# Swaps in a minibinder against an archaeal Toprim protein

The target was a Toprim domain-containing protein from Archaea, possibly a single domain of it. Its binding site spanned helices, loops and a short strand, combining exposed backbone, two phenylalanines and several charged side chains.

Target sequence: MGDHEKTQNRTKNNRLVADELRQHLHNMGESHILIIVEGFKDKKALANVGIANVFALDRMPLYKVVETVAKKATDCMILTDLDAEGKKLYARLNHDLQRHGVRVDNSFREFLFRHTSLRQIEGLDSYFKKI

Starting binder, a helical protein of 93 residues: SEEEALLQKLVINPNKALRFAVKVVEKDPKMAKAFQAVINADNLLEQLKAMKNFQKVVEKTAKSKEAKILGKVAKVGIKWFKEEYPEQIKANQ

Folding the sequences together gives this model.
């Protein structure tokens, strides 16, 4: 009884996280929101889960990134990696984009922090396949 | 027309364009192979080359209205790619 119930509770929790991840990716794929990632591997990972409206920084100077994004988008998500360096990039982009009138939606980034072990965006497609 | 309205929806939303492309190419092995090369590219220049090849393959093999629309979407995608990454493309010439 106890071991069976405990196993079912873990299975329910994993399904809830998986369902929420699928819902996030579905909503992102249905929207026009522009997604900013660090590099080409991250862009490729997002394409593999149906998200093609993605701008890769690709070592471009941040002022040029902000100018380019602000001209083409009113809303964006910033999906730099969830490690220390990616958090620094996030903070800089978040500040500069908002100063240029671009809203930043961080709901998916916060979901990833809170409910997954994913820290490198380039691994998103492999992570999605496992669930 | 309905075709022009569809083209406009696809060129303004890359996510919808991606889903449309997958649906069209799965019916044609030559298109599917060329499209897979776009997805599997390892860098921006390789992806641009694959996008150009995909556009040519679609143009040569398209029979349905949807495939012909996909060819037009691919041309727009190539244009935007070049406009988005001009320095990266120029630096490798």
């Amino acid at each position: 009884m106890g071991d069976h119930e405990k196993t079912q509770n873990r299975t329910k929790n994993n399904r809830l996280v998986a369902d929420e991840l699928r819902q996030h990716l579905h909503n992102m794929g249905e929207s026009h929101i522009l997604i900013i990632v660090e590099g080409f591997k991250d862009k490729k990972a997002l394409a593999n889960v149906g998200i093609a409206n993605v701008f890769a920084l690709d070592r471009m100077p941040l002022y040029k990134v902000v100018e380019t994004v602000a001209k083409k988008a009113t809303d964006c998500m910033i999906l730099t990696d969830l490690d220390a360096e990616g958090k620094k990039l996030y903070a800089r982009l978040n500040h500069d984009l908002q100063r240029h009138g671009v809203r930043v939606d961080n709901s998916f980034r916060e979901f990833l922090f809170r409910h997954t072990s994913l820290r490198q965006i380039e691994g998103l497609d492999s992570y999605f396949k496992k669930i | 027309s309905e075709e022009e309205a569809l083209l406009q929806k696809l060129v303004i939303n890359p996510n919808k364009a991606l889903r449309f492309a997958v649906k069209v190419v799965e019916k044609d092995p030559k298109m599917a192979k060329a499209f897979q090369a776009v997805i599997n590219a390892d860098n921006l220049l390789e992806q641009l080359k694959a996008m150009k090849n995909f556009q040519k393959v679609v143009e040569k093999t398209a029979k349905s209205k949807e495939a012909k629309i996909l060819g037009k979407v691919a041309k727009v995608g190539i244009k935007w790619f070049k406009e988005e990454y001009p320095e990266q493309i120029k630096a490798n010439q």

All structures and binding outcomes here were computed, not measured. Each mutant was made from the best design so far and compared with it.

## Asn40Lys and Asn43Ser

Binder Asn40, in helix 3, hydrogen-bonded through its backbone to target Lys44, while loop residue Asn43 grazed target Phe40. The swaps kept predicted affinity at baseline and were dropped. Both contacts persisted, probably because neither needed a particular side chain.

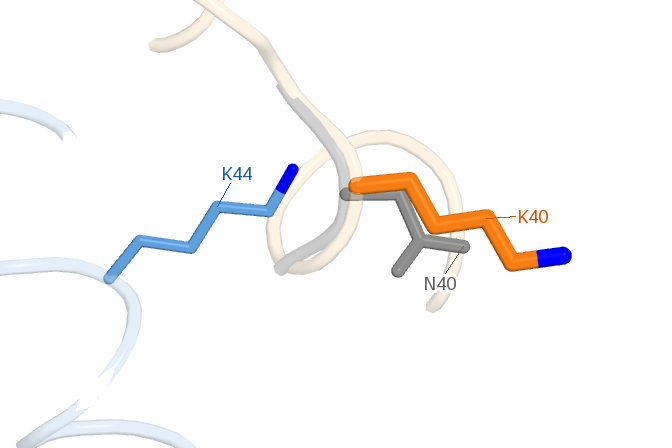
Asn40Lys beside target Lys44, with the old side chain gray, the new one orange and target residues blue. The close-ups each come from a single predicted structure, whose polar contacts are dashed; the discussion ignores those that don't recur across predictions.

## Pro14Asn and Asp42Glu

Binder Pro14 opened helix 2 against target Ala52 and Asn53, and loop residue Asp42 formed a salt bridge with target Lys44. With these swaps, the modelled binder held the target less firmly. Asn14 added a hydrogen bond to target Asn53, but Glu42 lost the bridge. Losing either that charge pair or proline's rigidity may have been responsible.

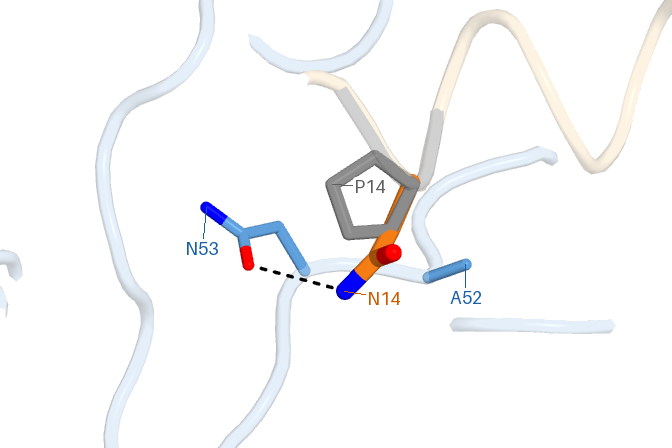
Pro14Asn with target Ala52 and Asn53.

## Asn15Phe and Tyr85His

Binder Asn15, in helix 2, hydrogen-bonded to the backbone of target Met28, Gly29, Ser31, Ala52 and Asn53. Loop residue Tyr85 bonded to the backbone of target Ala56. Under these swaps, the predicted interface became far weaker. The binder could not be placed reliably, plausibly because a phenyl ring cannot replace an amide's hydrogen bonds, though His85 may have contributed.

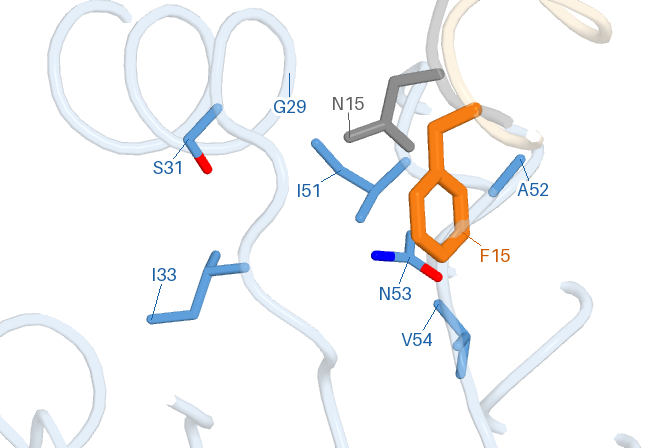
Asn15Phe overlaid on the earlier pose, near target Gly29, Ser31 and Ala52.

## Asn15Arg

Swapping in arginine alone for the backbone-binding Asn15 left a far weaker predicted binder, with no dependable pose. Arginine can donate hydrogen bonds, but was probably too long for this niche.

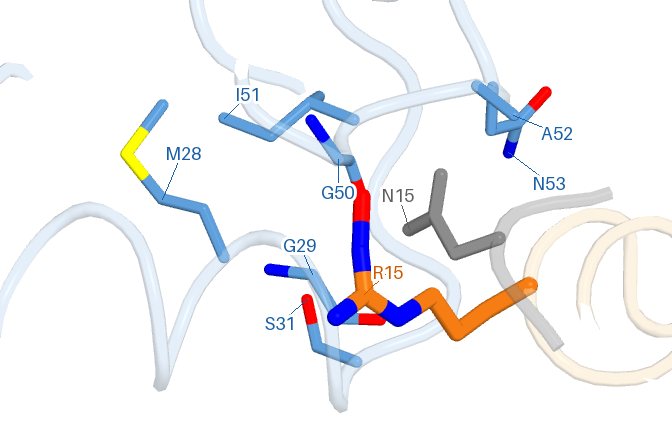
Asn15Arg among target Met28, Gly29, Ala52 and Asn53.

## Ile12Ser and Asn15Ile

Binder Ile12, in helix 1, brushed target His32, while Asn15 linked two stretches of target backbone. The pair sharply lowered predicted affinity, and the binder's placement became uncertain. Losing the amide was the likelier cause, although the swaps were not separated.

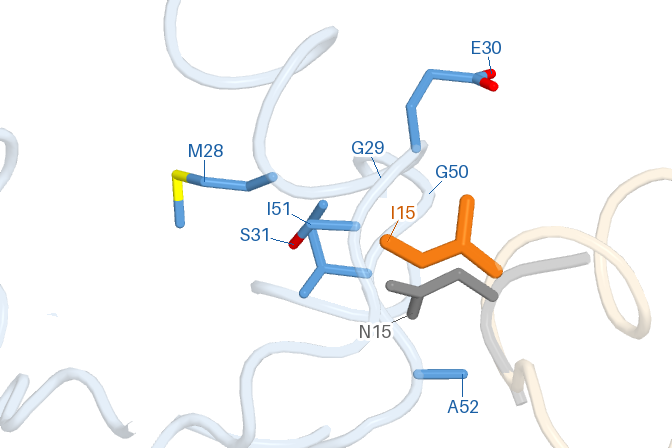
Asn15Ile overlaid on the earlier pose, near target Gly29, Ser31 and Ala52.

## Trp80Asp

Binder Trp80, in helix 5, had no consistent contact with the target. With aspartate there, the binder was predicted to hold the target more firmly, and this became the best design so far. Asp80 made no steady contact either, so the contacts did not explain the gain.

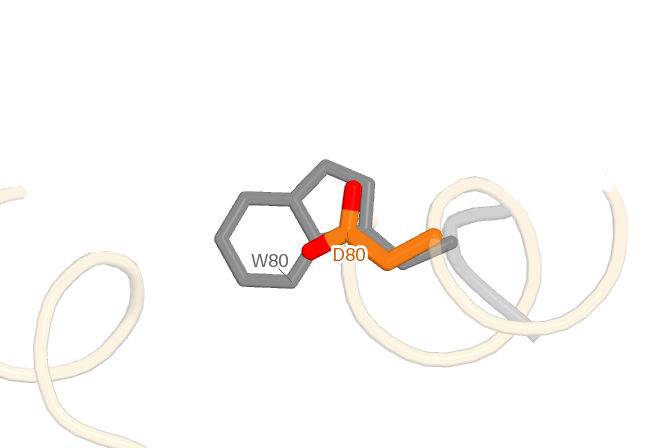
Trp80Asp, with no target residue near enough to draw.

## Gln47Phe and Gln88Ile

Binder Gln47, in helix 4, rested on target Phe40, and Gln88, in helix 6, hydrogen-bonded to target Asp58. The computed interface became neither stronger nor weaker. Phe47 stayed on target Phe40, joined by binder Ala41, while Ile88 lost contact. Small gains and losses may have cancelled.

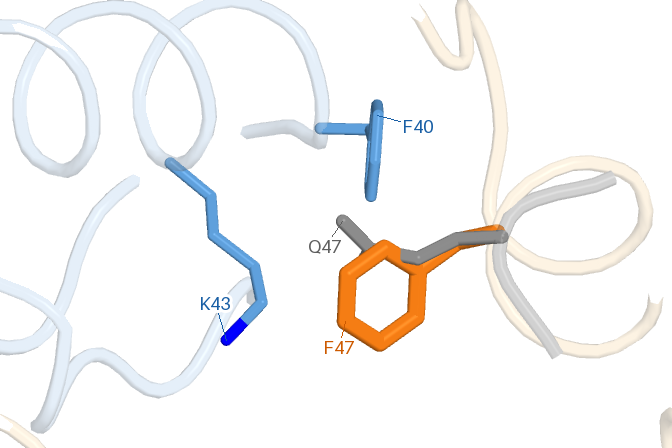
Gln47Phe with target Phe40 and Lys43.

## Asn13Asp and Gln88Ile

Binder Asn13 lay in a loop against target His32, and Gln88 bonded to target Asp58. Swapping both left an about equally good binder in the prediction. Asp13 kept its packing, and binder Ala41 and Leu44 gained contacts with target Phe40 and Lys43, respectively. Ile88 again lost its bond without net cost, suggesting that it mattered little.

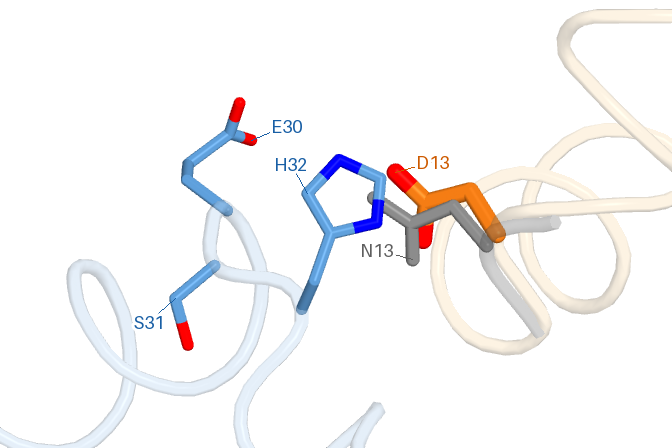
Asn13Asp with target Glu30, Ser31 and His32.

## Glu84Val

Binder Glu84, in helix 5, leaned on target Phe55 and formed a salt bridge with target Lys72. Valine kept expected affinity at baseline. It packed against both residues, so nonpolar contact apparently made up for the charge pair.

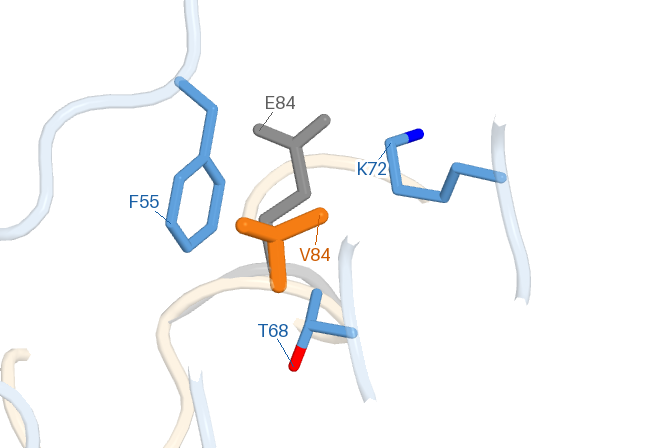
Glu84Val with target Phe55, Thr68 and Lys72.

## Leu18Lys and Ala41Leu

Binder Leu18, in helix 2, covered target Gly50 and Ala52, and loop residue Ala41 bonded through its backbone to target Lys44. With these swaps, the modelled binder held the target far less firmly. Lys18 left target Gly50 and bonded to the backbone of target Ala47. Binder positions 40 and 41 lost their backbone bonds to target Lys44, although other contacts formed. A charge on a nonpolar patch, a crowded loop, or both could explain the loss.

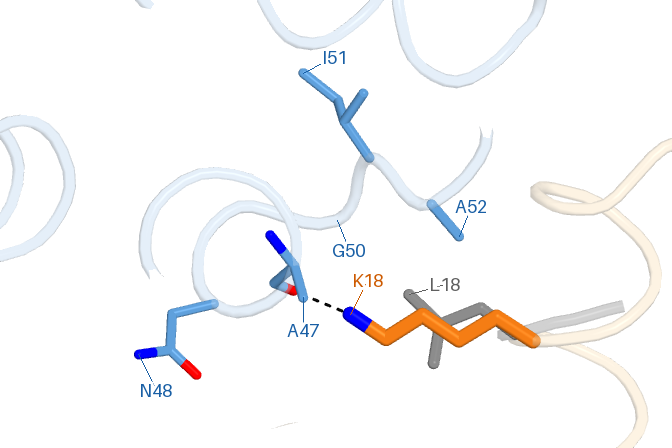
Leu18Lys with target Ala47, Gly50 and Ala52.

## Asn13Ser

Binder Asn13 sat against target His32. Under the swap to serine, the predicted interface was about as strong as before. Ser13 only skimmed the histidine, suggesting that this packing contributed little.

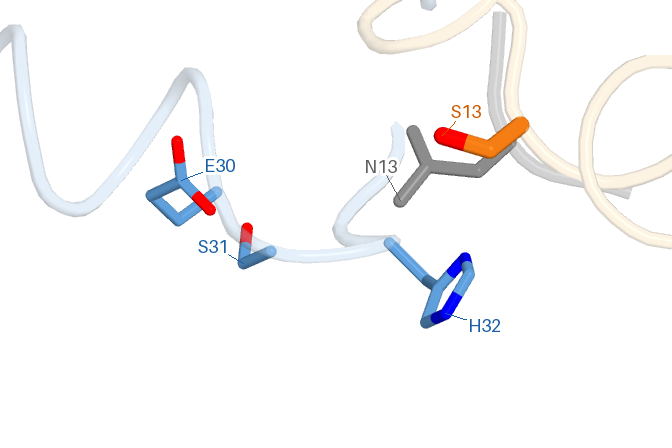
Asn13Ser with target Glu30, Ser31 and His32.

## Glu84Ser and Tyr85Ile

Binder Glu84 and Tyr85 both touched target Phe55, and bonded to target Lys72 and Ala56, respectively. Swapping both left a comparable predicted binder. Their contacts largely vanished, as did the bonds to target Lys44. Binder Ile39, Gln47 and Pro86 instead reached target Ala47, Lys43 and Met60, respectively, so a shifted fit may have compensated.

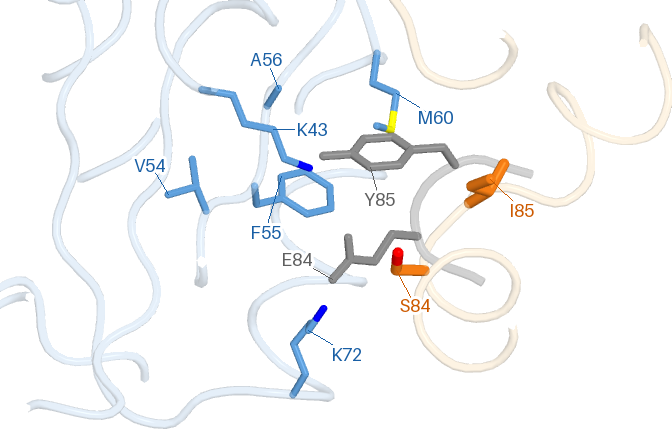
Glu84Ser and Tyr85Ile with target Phe55, Ala56 and Lys72.

## Glu84Thr and Glu87Asp

Binder Glu84 paired with target Lys72, and Glu87, in helix 6, with target Lys64. Against the best design so far, the swaps raised predicted affinity, and both were carried forward. Thr84 packed against target Phe55 and hydrogen-bonded to target Lys72, while Asp87 had no lasting contact. Binder Asp80 now formed a salt bridge with that same lysine, and Gln47 bonded to target Lys43. The shorter, neutral threonine may have freed the lysine for Asp80, but neither swap was tested alone.

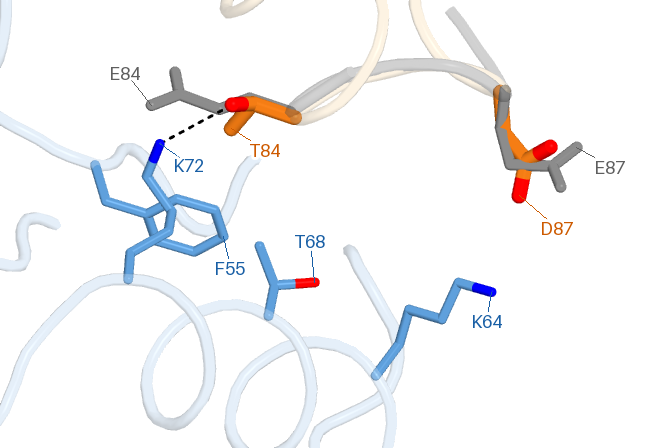
Glu84Thr and Glu87Asp with target Phe55, Lys64 and Lys72.

## Asn15Asp and Leu18Phe

Binder Asn15 bridged the target's backbone, and Leu18 lay over target Gly50 and Ala52. With these swaps, the binder was predicted to hold on far less firmly. Asp15 still bonded to target Ala52 and Asn53, but no longer to target Met28, Gly29 or Ser31, and Phe18 lost target Gly50. Aspartate cannot donate hydrogen bonds to backbone carbonyls, which probably mattered, though the bulkier Phe18 may have too.

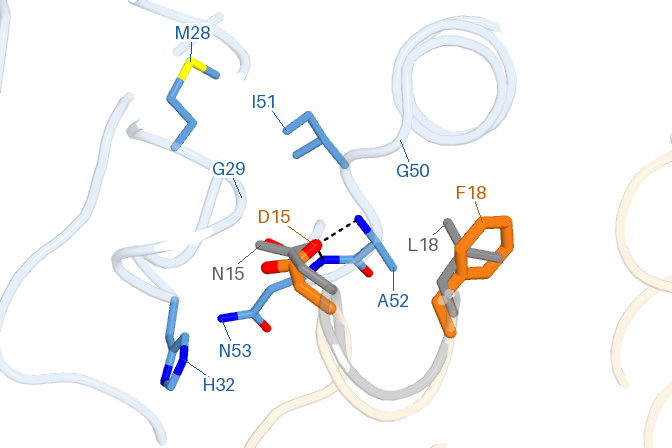
Asn15Asp and Leu18Phe with target Gly29, Gly50, Ala52 and Asn53.

## Gln88Lys

Binder Gln88 now only grazed target Asp58 and Met60. Under the swap to lysine, the computed interface became neither stronger nor weaker. Lys88 gained a salt bridge to target Asp58 and a hydrogen bond to its backbone, perhaps offset by the cost of immobilising a flexible, hydrated side chain.

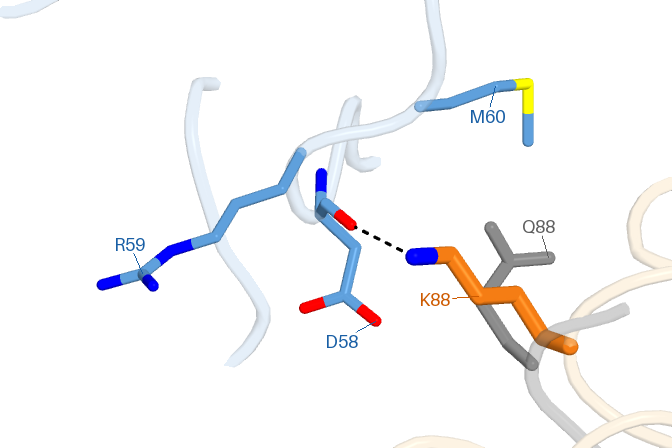
Gln88Lys with target Asp58, Arg59 and Met60.

## Asn13Tyr and Asn15Val

Binder Asn13 touched target His32 and, like Asn15, now bonded to the backbone of target Ser31. Swapping both left a far weaker predicted binder. No trustworthy pose emerged, probably because valine lacks the amide, though a role for Tyr13 could not be excluded.

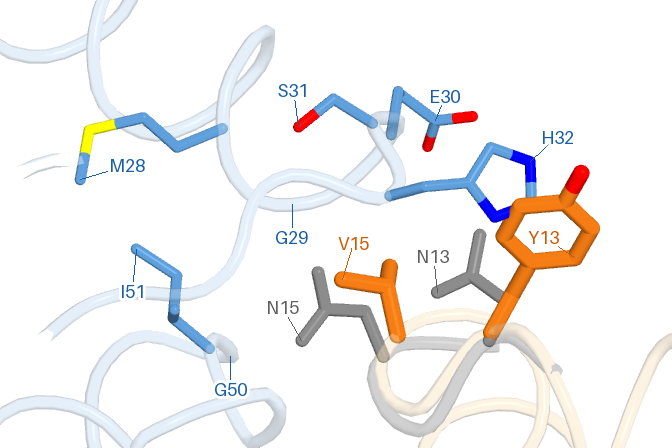
Asn15Val and Asn13Tyr overlaid on the earlier pose, near target Gly29, Ser31 and His32.

## Asn13Lys and Thr84Val

Binder Asn13 hydrogen-bonded to target Ser31, and Thr84 to target Lys72. The swaps lowered predicted affinity. Both new residues kept the packing but lost those bonds, and binder Asn15, Arg19 and Gln47 also lost hydrogen bonds as contacts shifted. Both positions had tolerated swaps earlier, so the cost may have come from undoing bonds formed since.

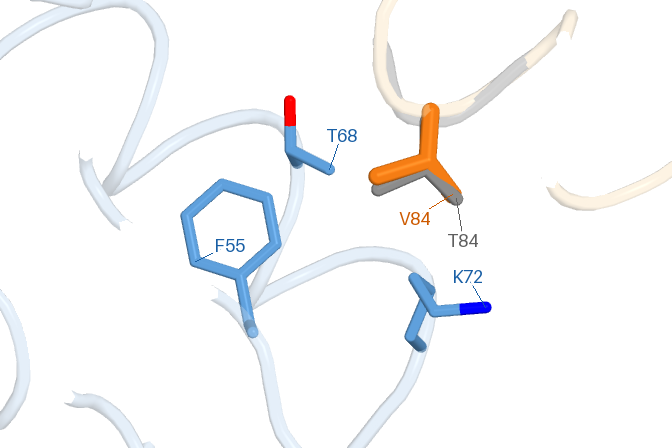
Thr84Val with target Phe55, Thr68 and Lys72.

## Asn40Ile and Tyr85Lys

Binder Asn40 bonded through its backbone to target Lys44, while Tyr85 lay against target Phe55 and Met60 and bonded to target Ala56. With these swaps, the modelled binder held the target far less firmly. Both bonds survived, and Lys85 paired with target Asp58, but it lost the ring's packing and approached target Lys43. Repulsion between those lysines may have contributed, along with hydrogen bonds lost at binder positions 13, 47 and 84. The part played by Ile40 was not isolated.

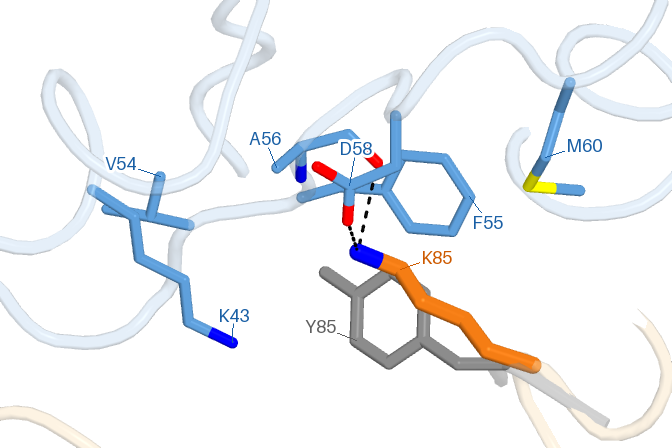
Tyr85Lys with target Lys43, Phe55, Asp58 and Met60.

## The resulting design

The best design overall carried Trp80Asp, Glu84Thr and Glu87Asp. It had a confidently modelled interface and was predicted to bind far better than the start.

Final sequence: SEEEALLQKLVINPNKALRFAVKVVEKDPKMAKAFQAVINADNLLEQLKAMKNFQKVVEKTAKSKEAKILGKVAKVGIKDFKETYPDQIKANQ

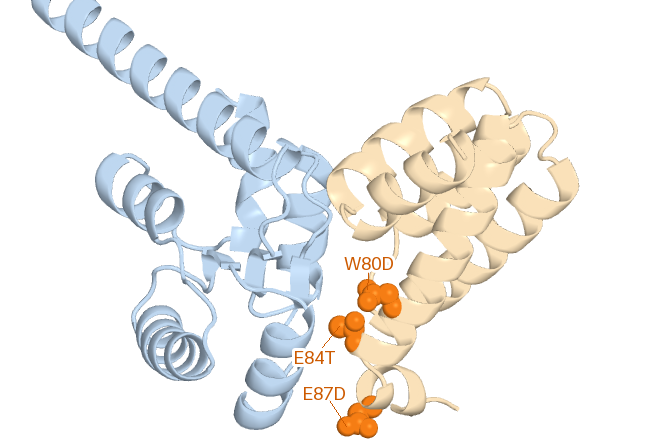
The final complex, with the target pale blue, the binder pale orange and changed side chains as orange spheres.

## What this target wants

The predictions most clearly favored asparagine at binder position 15, where a compact amide joined two stretches of target backbone. Every mutant replacing it fared far worse. Nearby, they favored keeping Pro14 and nonpolar Leu18 against target Ala52, and small Ala41 and acidic Asp42 at target Lys44, although that evidence came from paired swaps. Binder Arg19 paired with target Glu30, and Leu44 covered target Phe40, but neither was varied.

Around target Phe55 and Lys72, the favored binder offered an acid at position 80, threonine at 84 and tyrosine at 85, though isoleucine at 85 was tolerated alongside Ser84. Positions 43, 47 and 88 accepted the swaps tried. The predictions argued against bulky, nonpolar or charged replacements at 15 and, less certainly, against lysine at 18 or 85. An added salt bridge alone did not ensure stronger predicted binding.